Our target is a protein from Alphaproteobacteria that carries a flagellar basal-body/hook C-terminal domain, and we may be looking at just one domain of it.

Here is the target sequence: MAIDGLSNGLSGALAATNRFAVSANNTANVLSQGIDPQDQEAARNDPTGQTEVPGFQPLQAVDQNLADGGVRSTTRPIEPSSIPFLQGAGEEIGFQPNVDLAGEAVQQITSQRQFEANLRTVQTGLQLSRSLLDINS

Our starting binder is an 86-residue, three-helix miniprotein: MDILERLIKAIKKLKKTLEEAMKLLEPDEDDPDDPDYQAYKKIKGLFSKAYQAIEILEELKEKQKSGKPSPDELDKAISAILKLFQ

This is the structural model for those sequences.
Amino acid sequence: MAIDGLSNGLSGALAATNRFAVSANNTANVLSQGIDPQDQEAARNDPTGQTEVPGFQPLQAVDQNLADGGVRSTTRPIEPSSIPFLQGAGEEIGFQPNVDLAGEAVQQITSQRQFEANLRTVQTGLQLSRSLLDINS
Amino acid sequence: MDILERLIKAIKKLKKTLEEAMKLLEPDEDDPDDPDYQAYKKIKGLFSKAYQAIEILEELKEKQKSGKPSPDELDKAISAILKLFQ
């Protein structure tokens, strides 16, 4: 039905903007401090639930197909959240965010193409819905 | 049917995130071999496109204050946005 195609195209375009945003945020934080797994474990074991975990948590977008044929975009943590590395002359272990810049670049290109394709679907839906949007609406 | 409002809202949210990312990545120097500089330039380009897309949609919204945008007007605005992202 033309109204369903319009709504589904719109939801897909909105999901693509979220994918863009998630990837841009990961990219911007590639050199931020990564999460220390010990801090993460300590927060998980805190019965008050008030322990903040220092460091950047990279995320990935997850698209969910809805029963009506639309799409909803959510996020989930990238696991592992960090990659260990040796720093300094001493051999101290640091943590960097688990962000793959090449993968994020691909996500940004793919999200742009998804956005464009869904906008074209909205255009098709507009053409099919013209009588429904005319003077009798 | 608030297609126009939903698009504006989503693209504004994207623009805000891109702006915050630009602040984090902004280099002290323009070093084309620095991955942060490369990422900054890409994100700045997307920010500019999001900004222009919002302007197109906001102008259409202002023209249609007394009524709904027609399908032809929405189609035209979307075509202009698609040109930005080609």

The site lies mainly along two helical stretches of the target. One runs from Leu6 to Ala28 and leads into a loop bearing Val30 and Leu31, and the other runs from Leu101 to Arg130. Every structure and outcome I describe is a computed prediction about that interface, and none is measured. At each step a script edits the best design so far, which I call the parent sequence.

We begin with L14A, A21D and F85A, and I'd call the trio a heavy loser for predicted binding. In the parent, binder Leu14 rests against target Phe20 and Ala21, and binder Ala21 lies near target Ala24 and Ala28. Binder Phe85 meets target Gln112, Phe115 and Glu116. The variant cannot be placed reliably. Removing large hydrophobic groups while putting a charge beside alanines plausibly hurts, but we can't divide the blame.

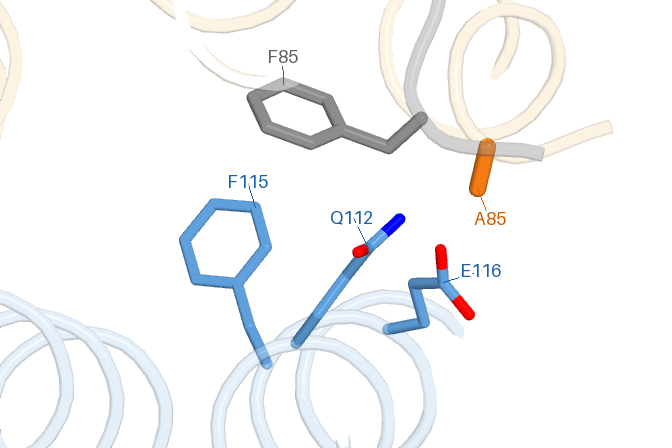
F85A beside target Gln112, Phe115 and Glu116, with the old side chain gray, the new one orange and target residues blue. Throughout, dashed lines are the polar contacts of just the one model drawn; the text goes by what most predictions agree on, which may be fewer bonds.

After R6M, A21K and L82K, predicted binding is far worse than the parent's, with no dependable docking. Binder Arg6 originally lies along target Leu10 and Leu14, and binder Leu82 nestles among target Glu116, Leu119 and Arg120. Lysines at 21 and 82 may bring charge to places better suited to nonpolar groups.

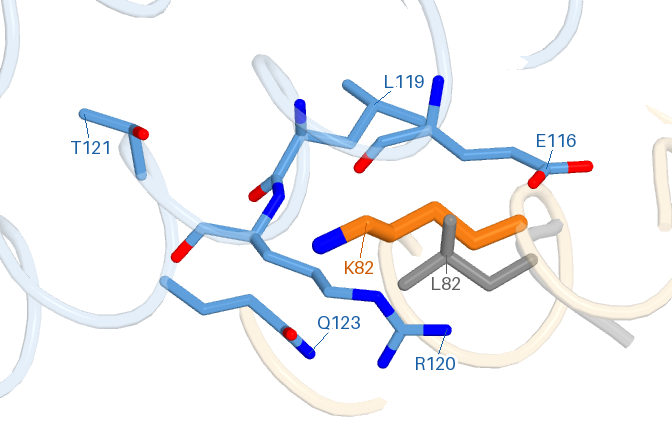
L82K, overlaid on the earlier pose, near target Glu116, Leu119 and Arg120.

Next is T17A alone, and the modelled interaction suffers badly. Binder Thr17 touches target Ala21 in the parent, whereas the variant finds no trustworthy position. Alanine lacks threonine's branch and hydroxyl, but so modest a contact doesn't explain so large a loss.

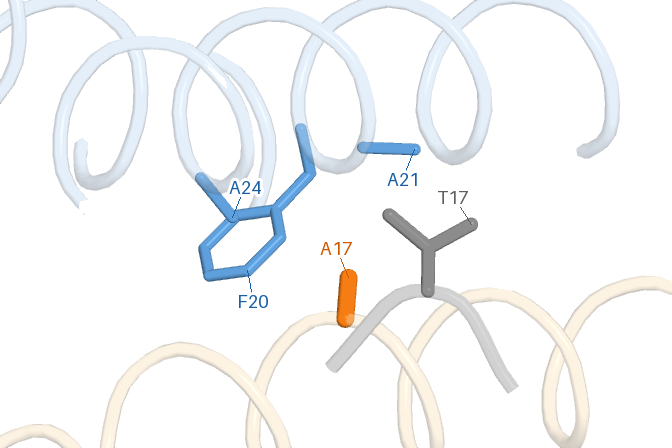
T17A near target Phe20, Ala21 and Ala24.

With the parent sequence as baseline, R6W, L74I and Q86K sharply lower predicted affinity. A bulky ring replaces the arginine beside target Leu10 and Leu14, the side chain meeting target Leu126 changes its branching, and the binder's tip gains a charge near target Glu116. The complex becomes too uncertain to say which matters.

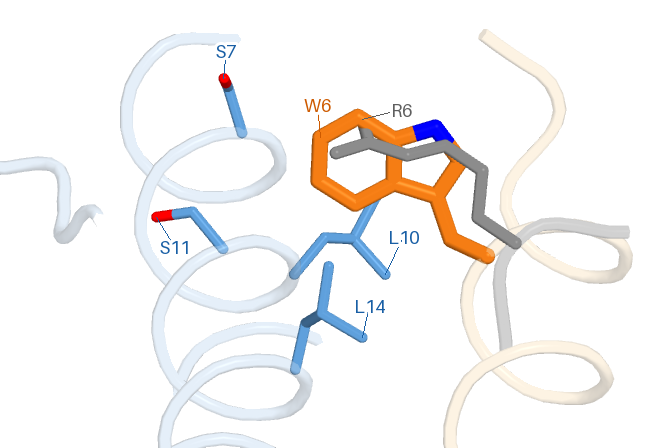
R6W near target Ser7, Leu10 and Leu14.

Now take R6L, D72W and D75F, which I'd call a big loser for computed binding. Besides changing the side chain over target Leu10 and Leu14, this step removes binder Asp72's salt bridge to target Arg130 and Asp75's side-chain hydrogen bond to target Gln123. No credible arrangement emerges. I suspect aromatic rings are poor substitutes for those polar partners.

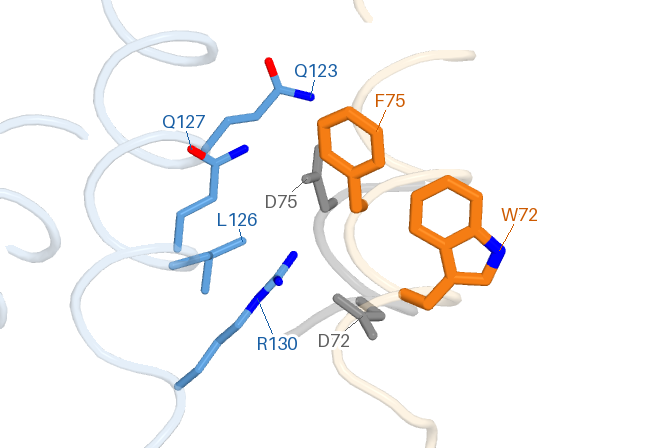
D75F and D72W, overlaid on the earlier pose, near target Gln123, Gln127 and Arg130.

Binding after I78Y is predicted to be far weaker than the parent's. Binder Ile78 fits among target Leu119, Val122 and Gln123, and with tyrosine the binder has no clear placement. Since this edit stands alone, I infer that the spot suits a compact aliphatic group better than a long ring tipped with a hydroxyl.

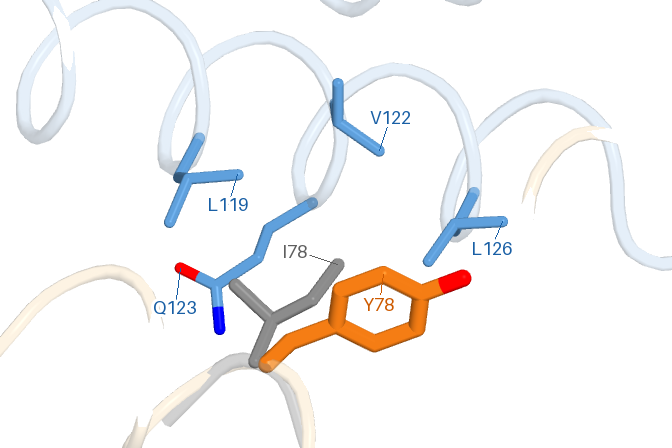
I78Y, overlaid on the earlier pose, near target Leu119, Val122 and Gln123.

With R6I, K42E and S79I, the predicted interaction suffers greatly, and the docking is again unreliable. Position 6 turns hydrophobic beside the target's leucines, binder position 42 reverses charge near target Ala105 and Gln108, and binder Ser79 loses the hydroxyl that bonds to target Gln123. Any of these could contribute.

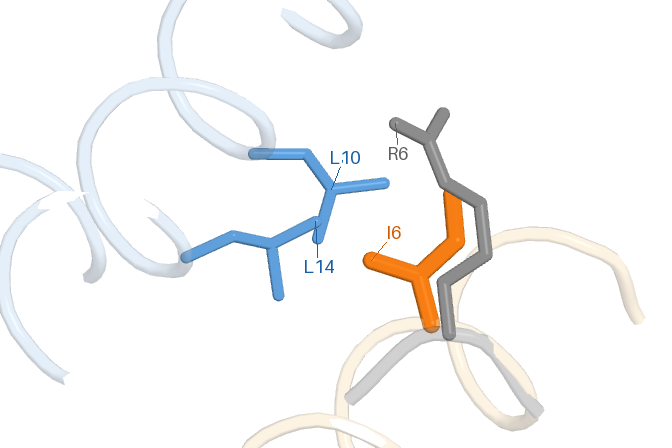
R6I beside target Leu10 and Leu14.

Against the same parent, R6Q, D36R and A50H raise predicted affinity. Binder Gln6 keeps target Leu10 but lets go of Leu14. Binder Arg36 reaches target Val30 as well as Leu31, perhaps because its long aliphatic stem covers more than aspartate can. Binder His50 grazes target Gln112, where alanine had no lasting contact.

Elsewhere, binder Ile11, Thr17 and Leu18 pick up target Phe115, Asn25 and Phe20, respectively, while binder Phe85 loses Phe115 and its backbone hydrogen bond to Gln112. No single edit earns the credit, and all three enter the new parent sequence.

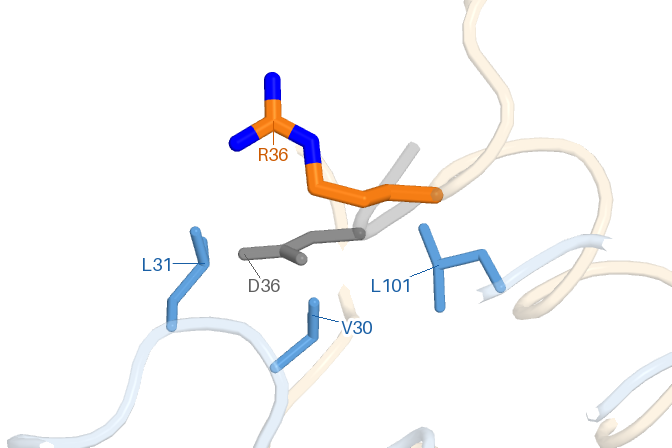
D36R near target Val30, Leu31 and Leu101.

Then come L25Y, I43D and L82N, which I'd call a major loser for modelled binding. Binder Tyr25 retains leucine's contacts with target Thr27 and Ala28. However, binder Asp43 leaves Thr27 and only skims target Phe20 and Gln108. Binder Asn82 trades contact with target Glu116 and Leu119 for a hydrogen bond to Gln123, which probably cannot repay the lost hydrophobic burial.

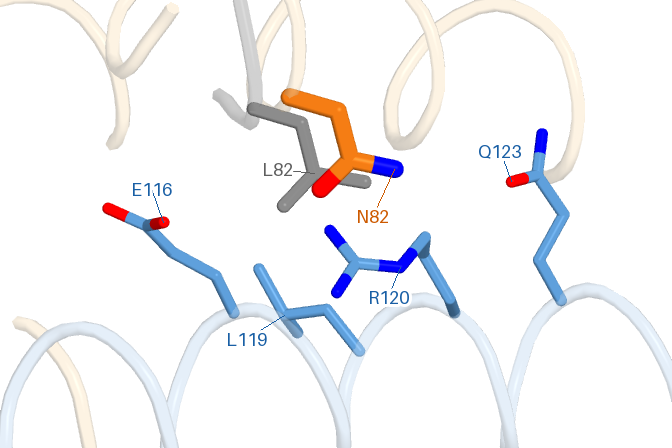
L82N near target Glu116, Leu119, Arg120 and Gln123.

After K42R, predicted binding is better than the parent's. The binder's lysine only brushes target Ala105 and Ile109, while arginine settles against Ala105 and hydrogen-bonds to Gln108. The charge is unchanged, so the guanidinium group's reach and hydrogen bonding are the likely advantage. Although binder Arg36 slips off target Val30, we carry this edit forward.

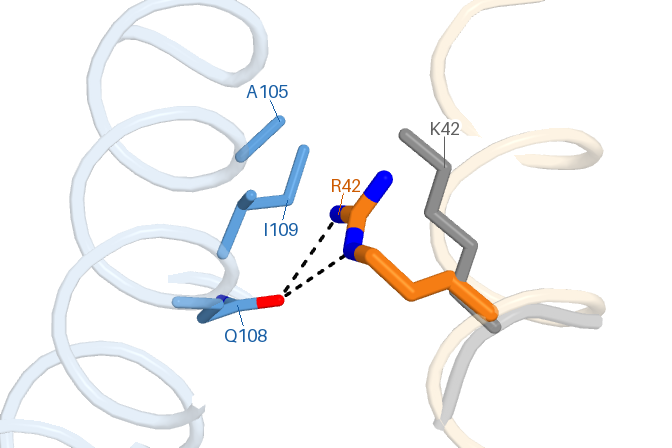
K42R near target Ala105, Gln108 and Ile109.

With A10V, the computed interaction is essentially unaffected. Binder Ala10 touches target Thr17, and valine adds target Leu14, while binder Arg36 regains Val30. But binder Gln6, Leu14 and Ala21 lose contact with target Leu14, Ala21 and Ala28, respectively. The changes seem to cancel, and we keep alanine.

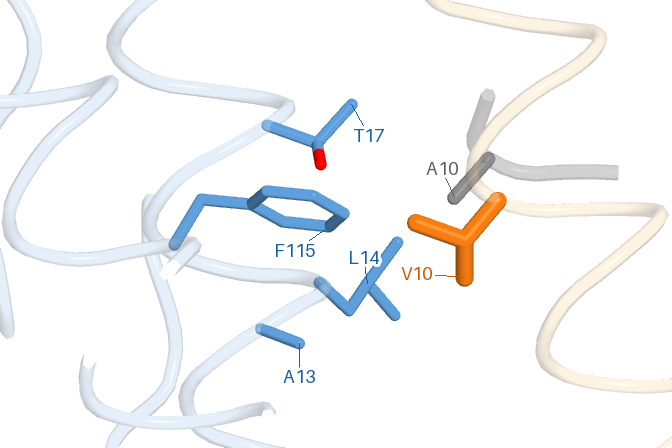
A10V near target Leu14, Thr17 and Phe115.

Relative to the parent sequence, L18R, L25F and H50L greatly lower predicted affinity. Binder position 18 loses target Phe20, and position 50 drifts from target Gln112 to the fringes of Phe20 and Phe115. Binder Phe25 spreads from target Thr27 onto Ala28 and Val30, while binder Pro35 loses target Leu101. A long, charged side chain may sit poorly beside Phe20, though this step doesn't isolate that.

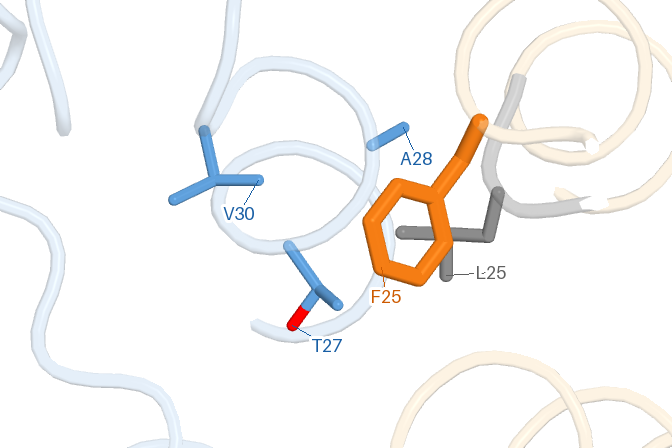
L25F beside target Thr27, Ala28 and Val30.

Next are L7A, L14F and L74K, and I'd call them a severe loser for predicted binding. In the parent, binder Leu7 meets target Leu10, binder Leu14 meets target Thr17, Phe20 and Ala21, and binder Leu74 meets target Leu126. The variant has no convincing placement. Shrinking, enlarging or charging these leucines could each disturb a close hydrophobic fit.

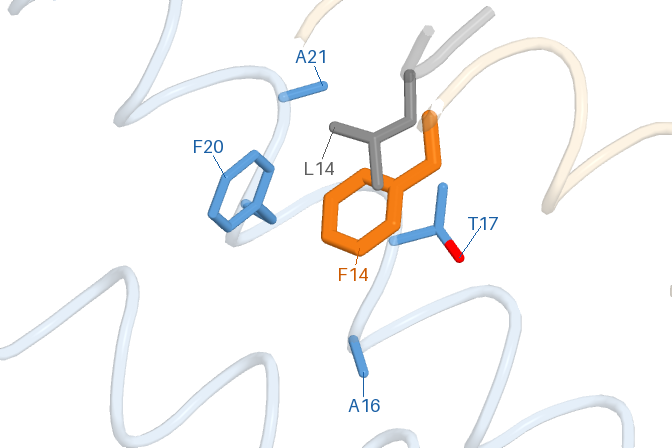
L14F near target Thr17, Phe20 and Ala21.

With L25Y on its own, expected binding is worse than the parent's. The tyrosine keeps target Thr27 and reaches Leu101, and binder Leu24 gains target Leu31. Yet binder Pro35, Arg36 and Pro71 lose target Leu101, Leu31 and Leu126, respectively. The ring may win its contact by displacing neighbors. All the aromatic variants at 25 score below their parents, though only this one isolates the edit.

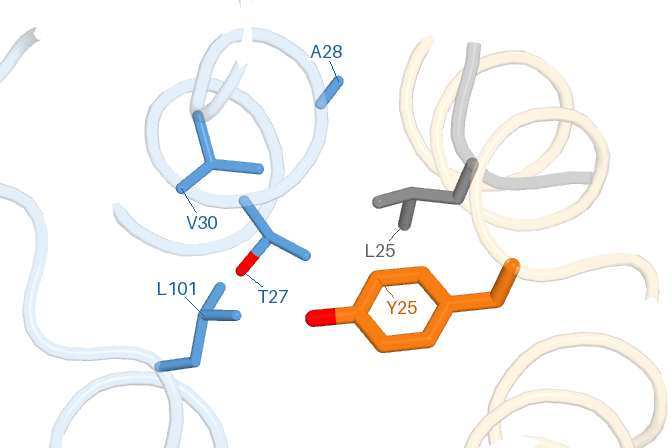
L25Y near target Thr27, Val30 and Leu101.

Under L24F, R42H and I78L, the modelled interaction suffers heavily. Binder Phe24 merely keeps leucine's contact with target Ala28. Binder His42 still bonds to target Gln108 but loses Ala105, and binder Leu78 holds target Val122 and Gln123 but loses Leu119. This suggests that length matters at 42 and shape at 78, although the effects are entangled.

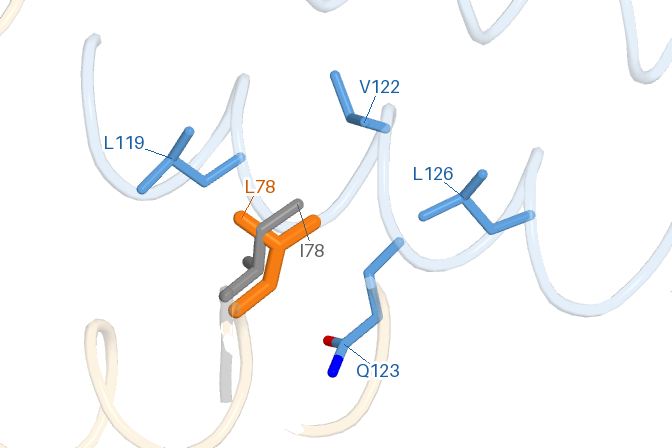
I78L near target Leu119, Val122 and Gln123.

Taking the parent sequence as baseline, L18S, D33N and S79T raise predicted affinity. Binder Ser18 still touches target Phe20, loop position 33 still has no persistent target contact, and binder Thr79 preserves the hydrogen bond to target Gln123. Those contacts don't explain the gain. Farther away, binder Met1 picks up target Ser7 and Leu10, and binder Lys9 picks up target Leu14, while binder Gln6, Leu14 and Ala21 each shed a contact. The first helix may have shifted slightly. All three edits go forward.

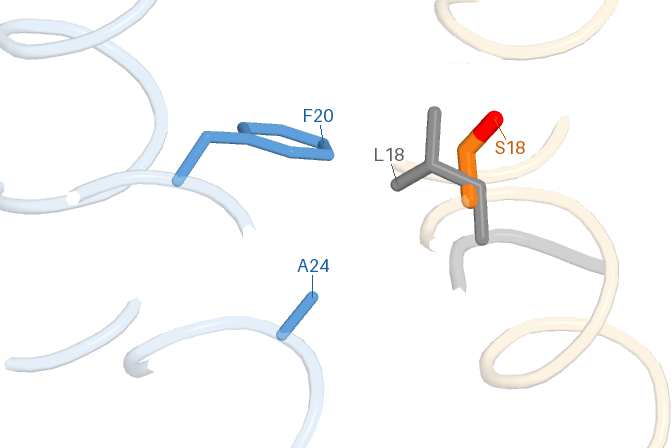
L18S near target Phe20 and Ala24.

Now K13Q, which I'd call neutral for predicted binding. Lysine and glutamine both lie against target Thr17, suggesting that this contact doesn't need the charge. The contacts from binder Met1 and Lys9 disappear with little apparent cost, and the parent sequence stays.

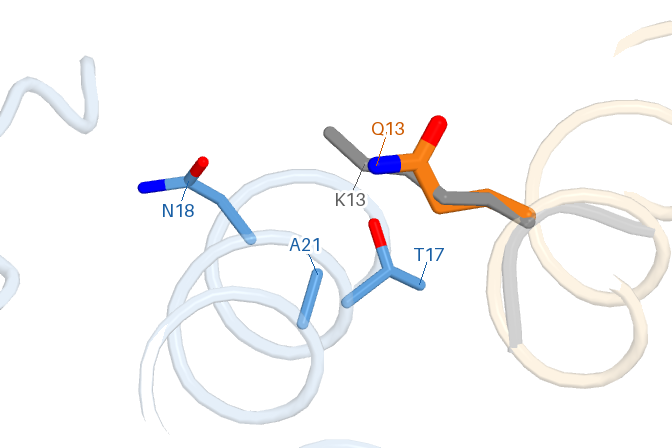
K13Q near target Thr17, Asn18 and Ala21.

The best design overall therefore carries R6Q, L18S, D33N, D36R, K42R, A50H and S79T. It is predicted to bind far better than the start, with a confidently modelled interface.

Here is its sequence: MDILEQLIKAIKKLKKTSEEAMKLLEPDEDDPNDPRYQAYKRIKGLFSKHYQAIEILEELKEKQKSGKPSPDELDKAITAILKLFQ

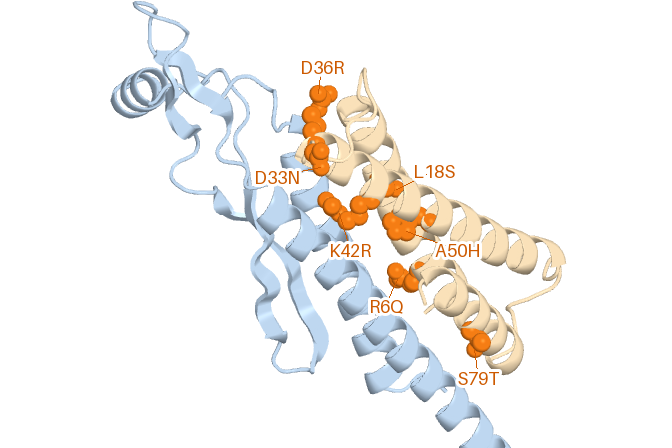
The whole final complex, with the target pale blue, the binder pale orange and side chains that differ from the start as orange spheres.

So what does this target want? The predictions favor a long, closely fitted and largely hydrophobic surface. On the binder's first helix, Ile3 and Leu7 cover target Leu10, Leu14 and Thr17 meet target Phe20, and Leu24 and Leu25 meet target Ala28. On the third, Leu74, Ile78, Leu82 and Phe85 follow the target from Leu126 down to Phe115.

Alongside that surface, the models favor well-placed polar groups. Binder Arg42 bonds to target Gln108, His50 to Gln112, and Asp75 and Thr79 to Gln123, while Asp72 pairs with target Arg130. Single edits give the firmest support to threonine at 17, leucine at 25, arginine at 42 and isoleucine at 78.

The predictions argue against tyrosine at 25 or 78 and alanine at 17. More tentatively, because the evidence comes from grouped edits, they disfavor charges at 21, 43, 74 or 82, and hydrophobic replacements for the polar residues facing target Gln123 and Arg130.